Side-chain swaps in an antibody Fv modelled against an AlpA family protein

The target is an AlpA family phage regulatory protein from Alteromonadaceae, or possibly one domain of it: MTDVTILRLPEVLLKSGSKRSTLWQHIKAGLFVPPIKLGGRSSGFIKHEVDAIIAAHAVGMDDKEVKDLVVKLVEKRKESASKLLQELVA

The starting binder is an antibody Fv with the following VH and VL: VH: QVQLQESGPGLVEPSGTLSLTCAVSGGSVSSDYAWTWVRQTPGTGLEWIGEINDRGTPLYNPSLKSRVTISVDKSKNQFSLKLSSVIAADTAAYYCARYDTFLKYFDYWGQGTLVTVSS VL: DIQMTQSPSSLSASVGDRVSITCRASQNDTDNLNWYQQKPGKAPKLLINAADTLQSGVPSRVSGSGSGTDFTLTISSLQSEDFATYYCQQSSEERDTFGQGTKVEIK

Co-folded model of the target and the binder:
Amino acid sequence: MTDVTILRLPEVLLKSGSKRSTLWQHIKAGLFVPPIKLGGRSSGFIKHEVDAIIAAHAVGMDDKEVKDLVVKLVEKRKESASKLLQELVA
Amino acid sequence: QVQLQESGPGLVEPSGTLSLTCAVSGGSVSSDYAWTWVRQTPGTGLEWIGEINDRGTPLYNPSLKSRVTISVDKSKNQFSLKLSSVIAADTAAYYCARYDTFLKYFDYWGQGTLVTVSS
Amino acid sequence: DIQMTQSPSSLSASVGDRVSITCRASQNDTDNLNWYQQKPGKAPKLLINAADTLQSGVPSRVSGSGSGTDFTLTISSLQSEDFATYYCQQSSEERDTFGQGTKVEIK
């Protein structure tokens, strides 16, 4: 299992160059990964997923390509988490 | 469009329990928002009471926590407030509101309902 | 606990005036600072999110600024619909706190 680093919203906004409202619109449109819930009101983002989206913009991916990337990132997130839980709890 | 509407008794006796319900339409209490109660008096202004999220987890104002219960009824698409052991200072207009947990503001509010604590 | 102190508590002004309302947080621990307008008998209405971001439909004469512990709402040229009570609100991971309000009245 690869190490996972959690970023909090202020750092994500700084890295992406986005305002909070813009980031939310992108999440709703499938152009950015959804946050993970950490309990209560707390949320965070998986660093390598954020980095992947930034890289996608850097190479000029269009909206369709970014949406496809987001789907793959979320699928991999679920697969990696399920595998780890199976290994530790099984 | 989401709409919120408070209902419940407008008069509560001292030491009794204030009980309000918020009906949600145009949206779902199971959506990824927090469902919130806020009250208001002319003297103290707006005071956040607490919320319940889409997973059924509450968060309460520490000053009221010992007397507050917020719950959700998914089958009726409603959430509710109970405030026990009420005193005159609990007389207020009570609003329900939807809290956007990402943007961190209240985007939809009910019209408010006055609850008076009086013997 | 974070306390939010608004200044002034009330002001009188005329149409066309520039007014400013300040909000000070007791601690530099605010995740988000919002401004609401409330008219008598109505629920609050969100004007500004994240200190400076205008909500859709809010006229451009309304603006917000500030960071850390000090925040300002400015209306550059008051109109008749701007006479209301204004509240700041901080939001954190643990709670929400409102300022005590500023009533803007017609002179």
């Amino acid at each position: 299992m690869t190490d996972v680093t959690i970023l909090r919203l202020p750092e994500v906004l700084l890295k992406s160059g986005s305002k909070r409202s813009t980031l939310w619109q992108h999440i709703k449109a499938g152009l950015f990964v959804p946050p993970i819930k950490l309990g209560g009101r707390s949320s965070g983002f998986i660093k390598h997923e954020v980095d992947a989206i930034i890289a996608a913009h850097a190479v000029g991916m269009d909206d369709k390509e970014v949406k496809d990337l987001v789907v793959k990132l979320v699928e991999k997130r679920k697969e990696s988490a399920s595998k780890l839980l199976q290994e530790l709890v099984a | 469009q989401v709409q919120l509407q408070e209902s419940g008794p407008g008069l509560v006796e001292p030491s009794g329990t204030l009980s309000l319900t918020c009906a949600v339409s145009g949206g779902s209490v199971s959506s990824d928002y927090a469902w919130t109660w806020v009250r208001q008096t002319p003297g103290t202004g707006l005071e956040w009471i607490g919320e319940i999220n889409d997973r059924g987890t509450p968060l309460y104002n520490p000053s009221l926590k010992s007397r507050v219960t917020i719950s959700v009824d998914k089958s009726k698409n409603q959430f509710s407030l109970k405030l026990s052991s009420v005193i005159a200072a609990d007389t207020a207009a009570y609003y329900c509101a939807r809290y956007d947990t990402f943007l961190k503001y209240f985007d939809y509010w009910g019209q408010g309902t006055l609850v008076t604590v009086s013997s | 606990d974070i306390q939010m102190t608004q200044s002034p508590s009330s002001l009188s002004a005329s149409v066309g005036d520039r007014v400013s309302i300040t909000c000070r947080a007791s601690q530099n621990d605010t995740d988000n600072l919002n401004w609401y307008q409330q008219k008598p008998g109505k629920a609050p209405k969100l004007l500004i999110n994240a200190a400076d971001t205008l909500q859709s439909g809010v006229p451009s004469r309304v603006s917000g600024s500030g960071s850390g512990t000090d925040f300002t709402l400015t209306i550059s040229s008051l109109q008749s619909e701007d006479f209301a009570t204004y509240y700041c609100q901080q939001s954190s991971e643990e709670r929400d706190t409102f300022g005590q309000g500023t009533k803007v009245e017609i002179k």

The site is rich in basic residues. Target R20 lies on a helical surface with the hydrophobic L9, P10, L23, W24 and I27. Strands contribute R8, K37, S42 and F45, and loops supply K19 and R41. Binder residues are always prefixed VH or VL and numbered sequentially along each chain; residues without a prefix are the target's.

All structures and effects on binding come from a computer model, and none is measured. Each variant is built on and compared with the template, the best design up to that point.

The first variant is VH K104->Q + VL T30->Y. The lysine only grazes R20, and the threonine has no consistent contact. Predicted binding is stronger, and this becomes the template. The glutamine hydrogen-bonds to R20, the tyrosine rests against P10, and VL A50 also reaches R20, although VH Y99 loses a hydrogen bond to R41. Either new side chain could account for the gain.

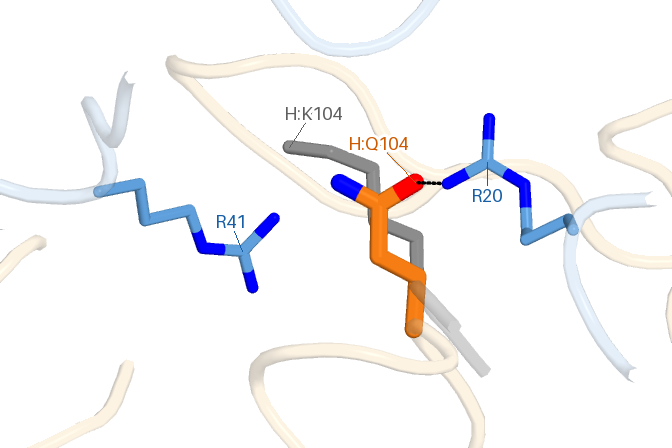
VH K104->Q near R20 and R41, with the old side chain in gray, the new one in orange and target residues in blue. Throughout, dashed lines are the polar contacts of just the one model drawn; the discussion ignores those that don't recur across predictions.

VL E93->G + VL E94->D alters two neighbours in CDR-L3. VL E93 forms a salt bridge with R8 and a hydrogen bond with S42, whereas VL E94 holds no lasting contact. The modelled interaction gets weaker. Both new residues merely brush R41. Glycine has no side chain to offer R8 or S42, which is the likely cost.

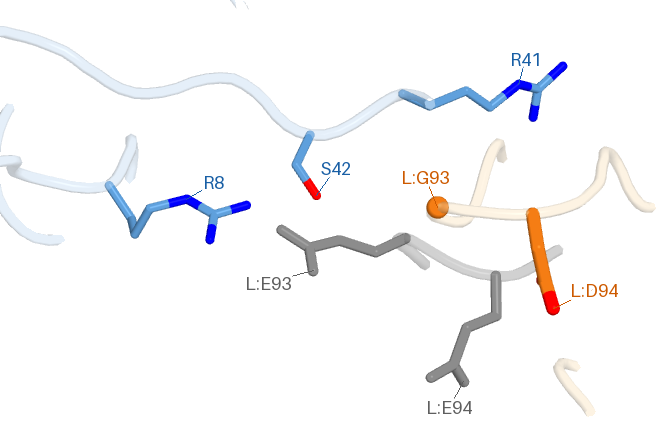
VL E93->G + VL E94->D with R8, R41 and S42.

In VL S91->W + VL D96->E, the serine lies at the edge of R41 and the aspartate is salt-bridged to it. The pair is predicted to impair binding. The glutamate keeps the bridge, while the tryptophan makes no more contact than the serine did. Added bulk may be awkward here, but the contacts do not explain the decline.

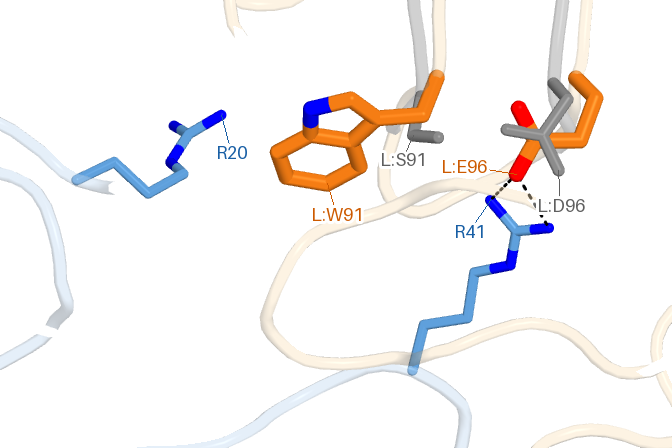
VL D96->E + VL S91->W with R20 and R41.

VH Q104->M + VL R95->P replaces the glutamine bonded to R20 and an arginine whose backbone bonds to R41. Predicted binding is much weaker. The pose shifts, methionine only skims L9 and R20, and the backbone bonds from VL positions 92 and 95 to R41 both disappear. Proline restricts the backbone and lacks an amide hydrogen, so it may disturb the loop that holds R41.

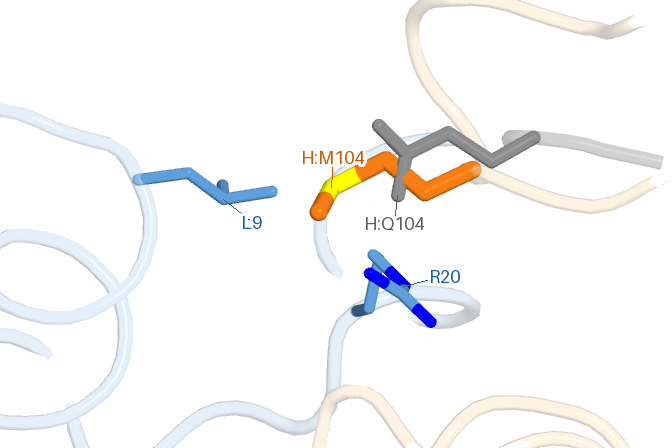
VH Q104->M with L9 and R20.

The swaps VH D32->I + VL Y30->G take an aspartate paired with K37 and the tyrosine lying on P10. The result is a weaker modelled interaction. Isoleucine finds W24, but glycine touches nothing steadily, and VL N32 and VL A50 leave R20. The new hydrophobic contact apparently does not repay these losses.

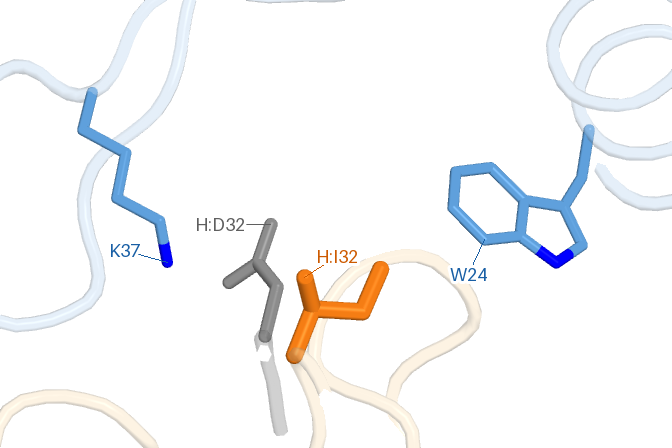
VH D32->I with W24 and K37.

VH L59->F + VL D52->N changes a leucine that leans on R41 and an aspartate that, in the template, bridges to K19. Predicted binding weakens. Neither replacement keeps a stable contact. Asparagine has nearly the shape of aspartate but no charge, suggesting that charge holds K19, though the lost leucine contact may matter too.

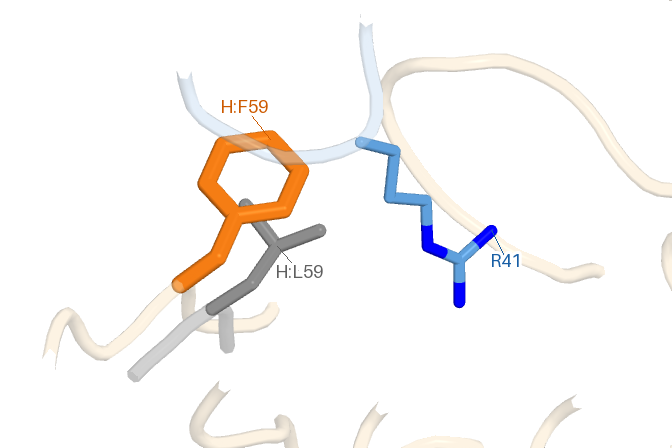
VH L59->F beside R41.

VL D52->Q + VL E93->W substitutes the acidic partners of K19 and R8 together. This is predicted to impair binding severely. The model cannot place the binder with confidence, so no new contacts can be described. Removing two negative charges from a binder facing so basic a site is a plausible cause.

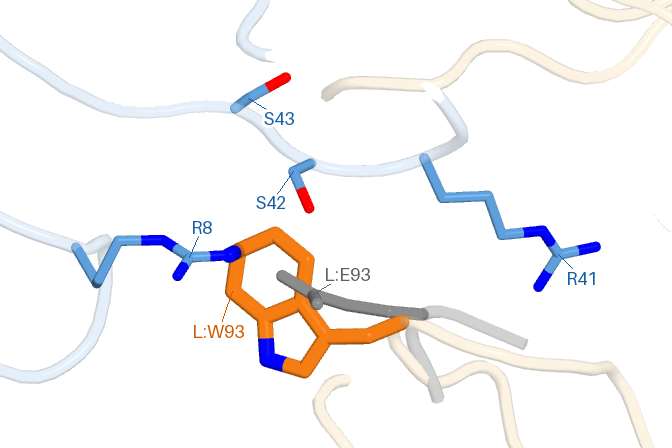
VL E93->W with R8, R41 and S42.

For VL D31->I + VL S91->R, the outgoing residues are an aspartate now bridged to R20 and the serine bordering R41. The modelled interaction weakens. Isoleucine falls out of contact, and the new arginine presses against R41, displacing or disturbing the contact made by VH Y99. A lost attraction and an added repulsion could both contribute.

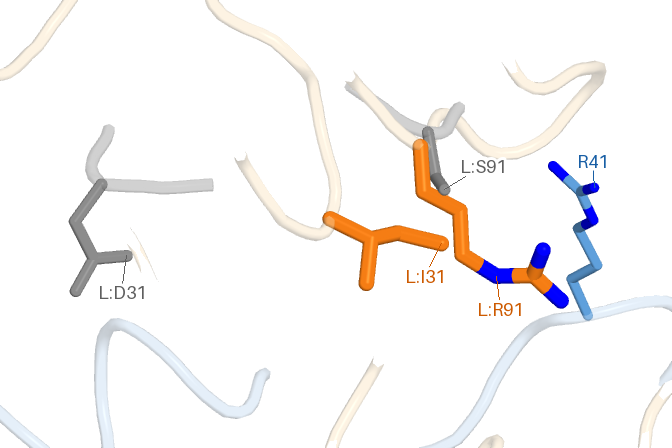
VL D31->I + VL S91->R near R41, with the old binder overlaid on the new pose.

VH Q104->E + VL E93->N exchanges an amide for an acid at R20, and an acid for an amide at R8 and S42. Predicted binding is weaker. The glutamate does form a salt bridge with R20, but the asparagine only brushes R8, R41 and S42. A bridge at R20, which already has an acidic partner, seems a poor substitute for the one at R8.

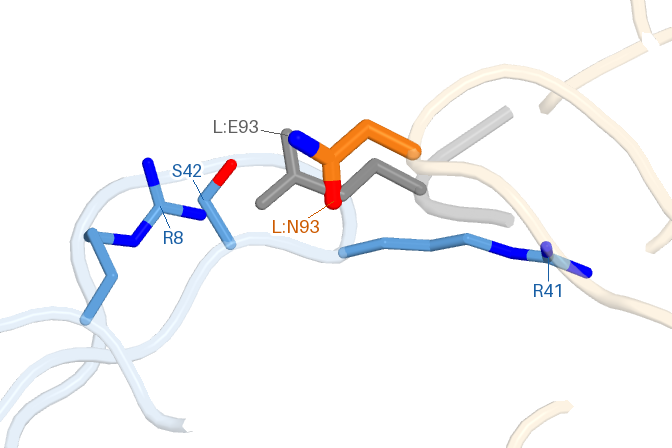
VL E93->N with R8, R41 and S42.

With VL N32->M + VL D52->I, hydrophobic residues replace an asparagine lying against R20 and the aspartate at K19. The swaps are predicted to impair binding. Methionine covers both R20 and W24, but isoleucine makes no lasting contact and VL A50 slips off R20. The broken K19 bridge probably outweighs the extra packing.

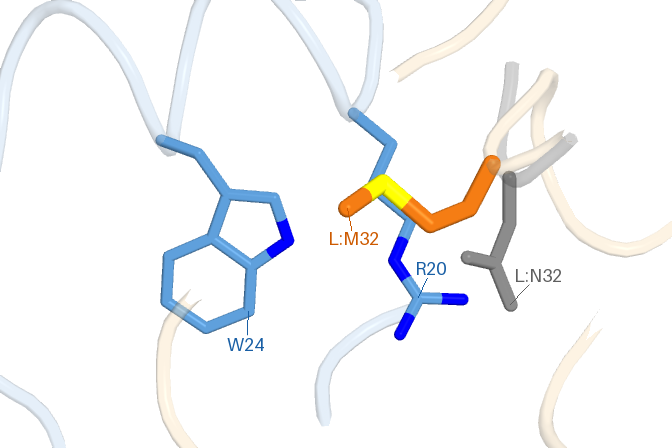
VL N32->M with R20 and W24, the old binder superimposed on the new pose.

VH D100->H + VL R95->Q involves an aspartate with no regular partner and the arginine whose backbone binds R41. The modelled interaction gets stronger, and both swaps enter the template. Histidine settles against W24, VH F102 gains contacts with L9 and R20, and glutamine preserves the backbone bond that proline lost. Ring packing on W24 may help, as may one less positive charge near R41.

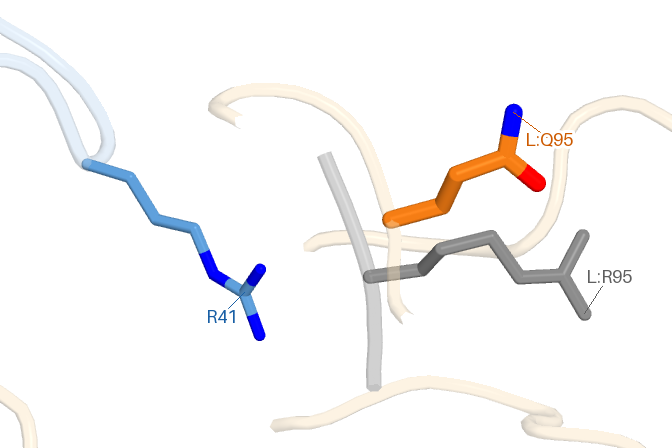
VL R95->Q beside R41.

In VH Y105->S + VL S92->N, the tyrosine stands clear of the target and the serine binds R41 through its backbone. The pair is predicted to improve binding and is carried forward. The new serine is also out of contact, the asparagine keeps the backbone bond, and VL A50 replaces VL N32 against R20. These small changes leave the gain unexplained.

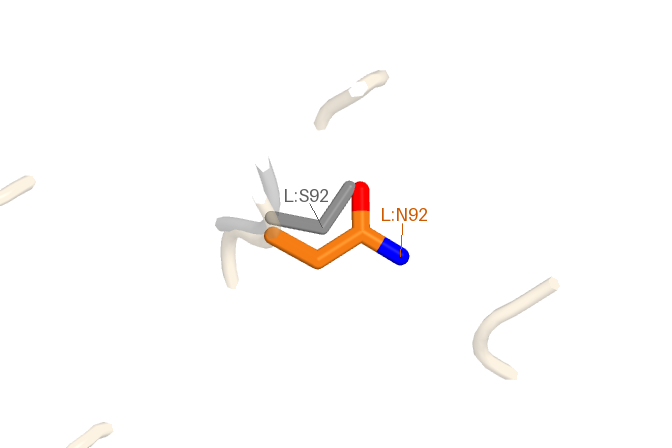
VL S92->N, with no target residue near enough to be drawn.

VH L59->W + VH F102->G alters the leucine on R41 and a phenylalanine that nestles among L9, R20, L23, W24 and I27. Predicted binding falls sharply. Tryptophan reaches G40 and R41, but glycine offers only a backbone hydrogen bond to W24. Leaving the hydrophobic patch unfilled is the most likely reason.

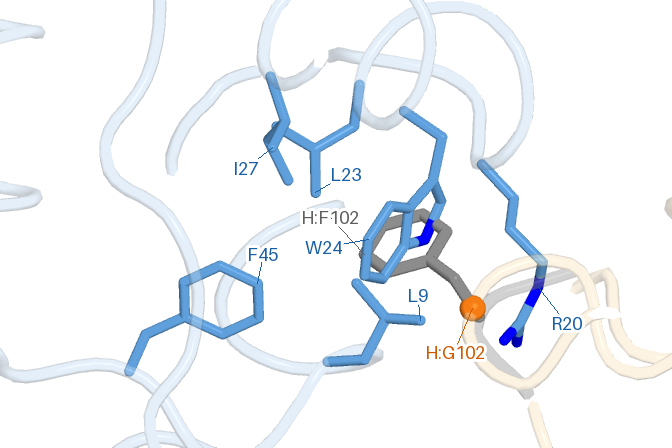
VH F102->G with L9, R20, L23, W24, I27 and F45.

VH Y99->R + VL E93->D replaces a tyrosine packed against R41 and the glutamate serving R8 and S42. Predicted binding is stronger, making this the new template. Aspartate keeps both the salt bridge and the hydrogen bond, and its shorter side chain may hold them with less flexibility. VL Y30 moves from L13 back to P10, and VH Q104 loses its bond to R20. The arginine sits near the like-charged R41, so its contacts suggest no benefit, although the neighbouring acids may offset the repulsion.

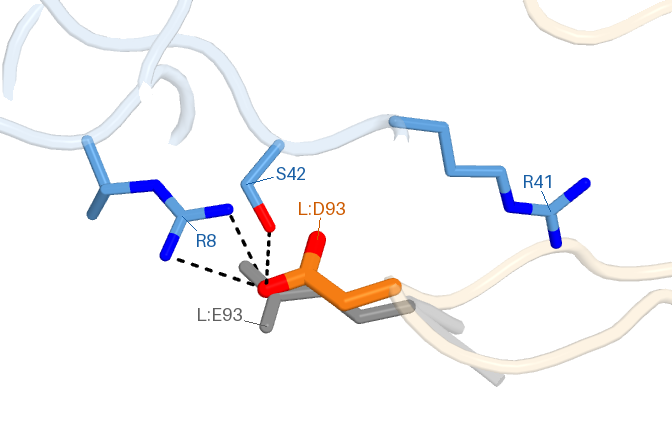
VL E93->D with R8, R41 and S42.

VL N32->L + VL A50->Q changes two residues that both lie against R20. The modelled interaction gets far weaker. Leucine loses contact, while glutamine stays on R20 and hydrogen-bonds to the backbone of R20 and S21. New bonds evidently need not help; the larger residues may fit poorly around R20, though the contacts hardly explain so large a drop.

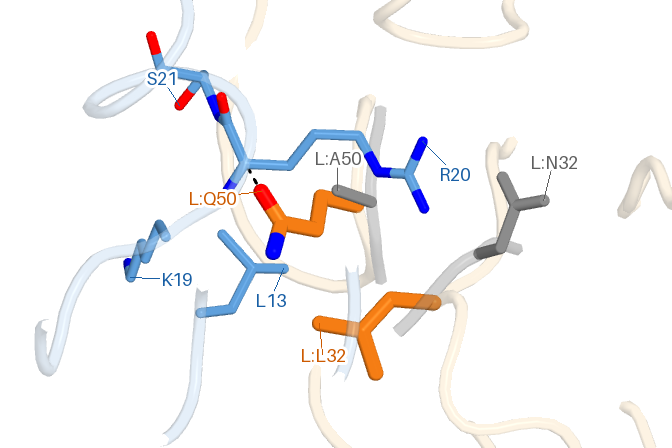
VL A50->Q + VL N32->L with L13, K19, R20 and S21.

VH F102->L + VH Q104->F swaps the phenylalanine in the hydrophobic patch and a glutamine that now only grazes R20. Predicted binding is much weaker. Leucine retains L9, W24 and the backbone bond to R20 but misses L23 and I27. The new phenylalanine lies on R20, and VH H100 loses a hydrogen bond to W24. Together with the glycine variant, this suggests that the patch needs a large ring.

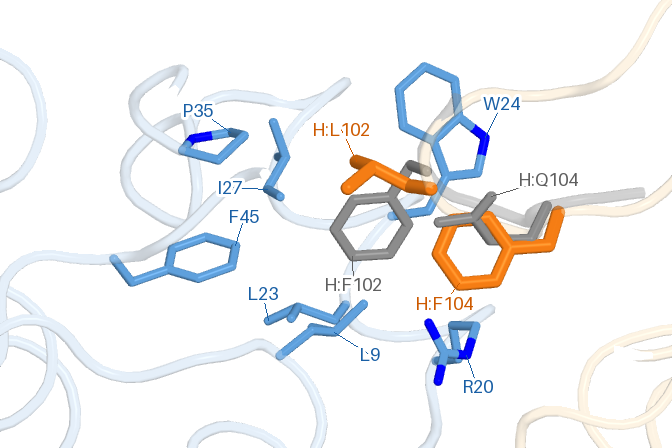
VH F102->L + VH Q104->F with L9, R20, L23, W24, I27 and F45.

In VL Y30->N + VL D52->G, the original residues contact P10 and K19, respectively. The combination is predicted to impair binding. Asparagine still touches P10 and VL T53 picks up S21, but glycine cannot pair with K19. That loss is the likelier cause, although asparagine also offers proline less surface than an aromatic ring.

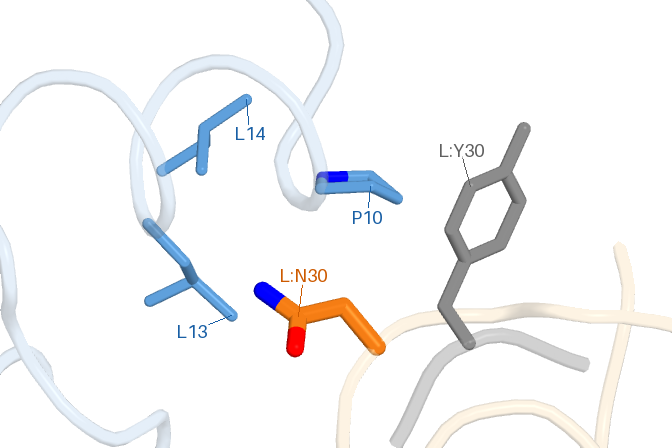
VL Y30->N with P10, L13 and L14.

VH Q104->R + VL E94->D concerns two residues in marginal contact, with R20 and R41 respectively. Predicted binding is essentially unchanged, and the template is kept. The arginine lies near R20 despite their like charges, and the aspartate remains peripheral. Both positions appear tolerant in this template, unless their effects cancel, so the early gain with VH K104->Q is hard to attribute simply to removing a positive charge.

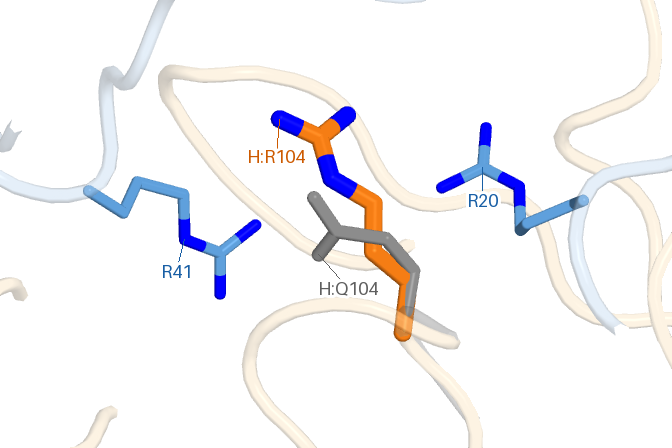
VH Q104->R with R20 and R41.

The best design overall carries VH Y99->R + VH D100->H + VH K104->Q + VH Y105->S and VL T30->Y + VL S92->N + VL E93->D + VL R95->Q. Its predicted binding is far stronger than that of the starting Fv, and its interface is modelled with confidence.

Its sequences are: VH: QVQLQESGPGLVEPSGTLSLTCAVSGGSVSSDYAWTWVRQTPGTGLEWIGEINDRGTPLYNPSLKSRVTISVDKSKNQFSLKLSSVIAADTAAYYCARRHTFLQSFDYWGQGTLVTVSS VL: DIQMTQSPSSLSASVGDRVSITCRASQNDYDNLNWYQQKPGKAPKLLINAADTLQSGVPSRVSGSGSGTDFTLTISSLQSEDFATYYCQQSNDEQDTFGQGTKVEIK

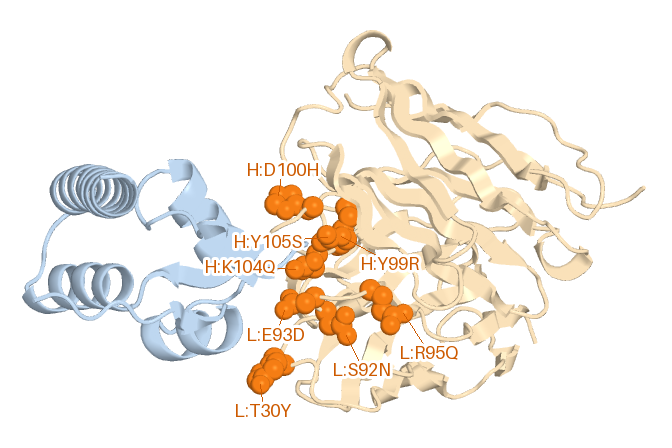
The final complex, with the target in pale blue, the binder in pale orange and side chains that differ from the start as orange spheres.

Because the swaps come in pairs, the preferences of single positions remain inferences. The predictions favor a large aromatic residue at VH 102, filling the patch formed by L9, L23, W24 and I27 beside R20. Rings at VH 100 and VL 30 extend the contact to W24 and P10. Around this core they favor acids matched to the target's basic residues: VL 93 for R8 and S42, VL 52 for K19, VL 31 for R20, VH 32 for K37, and VL 96 with VH 51 for R41. The evidence is most consistent at VL 52 and VL 93, where every variant that removes the charge has weaker predicted binding. R41 is also held by the backbone at VL 92 and VL 95, where asparagine and glutamine serve well.

The predictions argue against shrinking VH F102, neutralizing the paired acids or placing proline at VL 95. They also give no support to larger side chains at VH 59, VL 32, VL 50 or VL 91, even where these add contacts.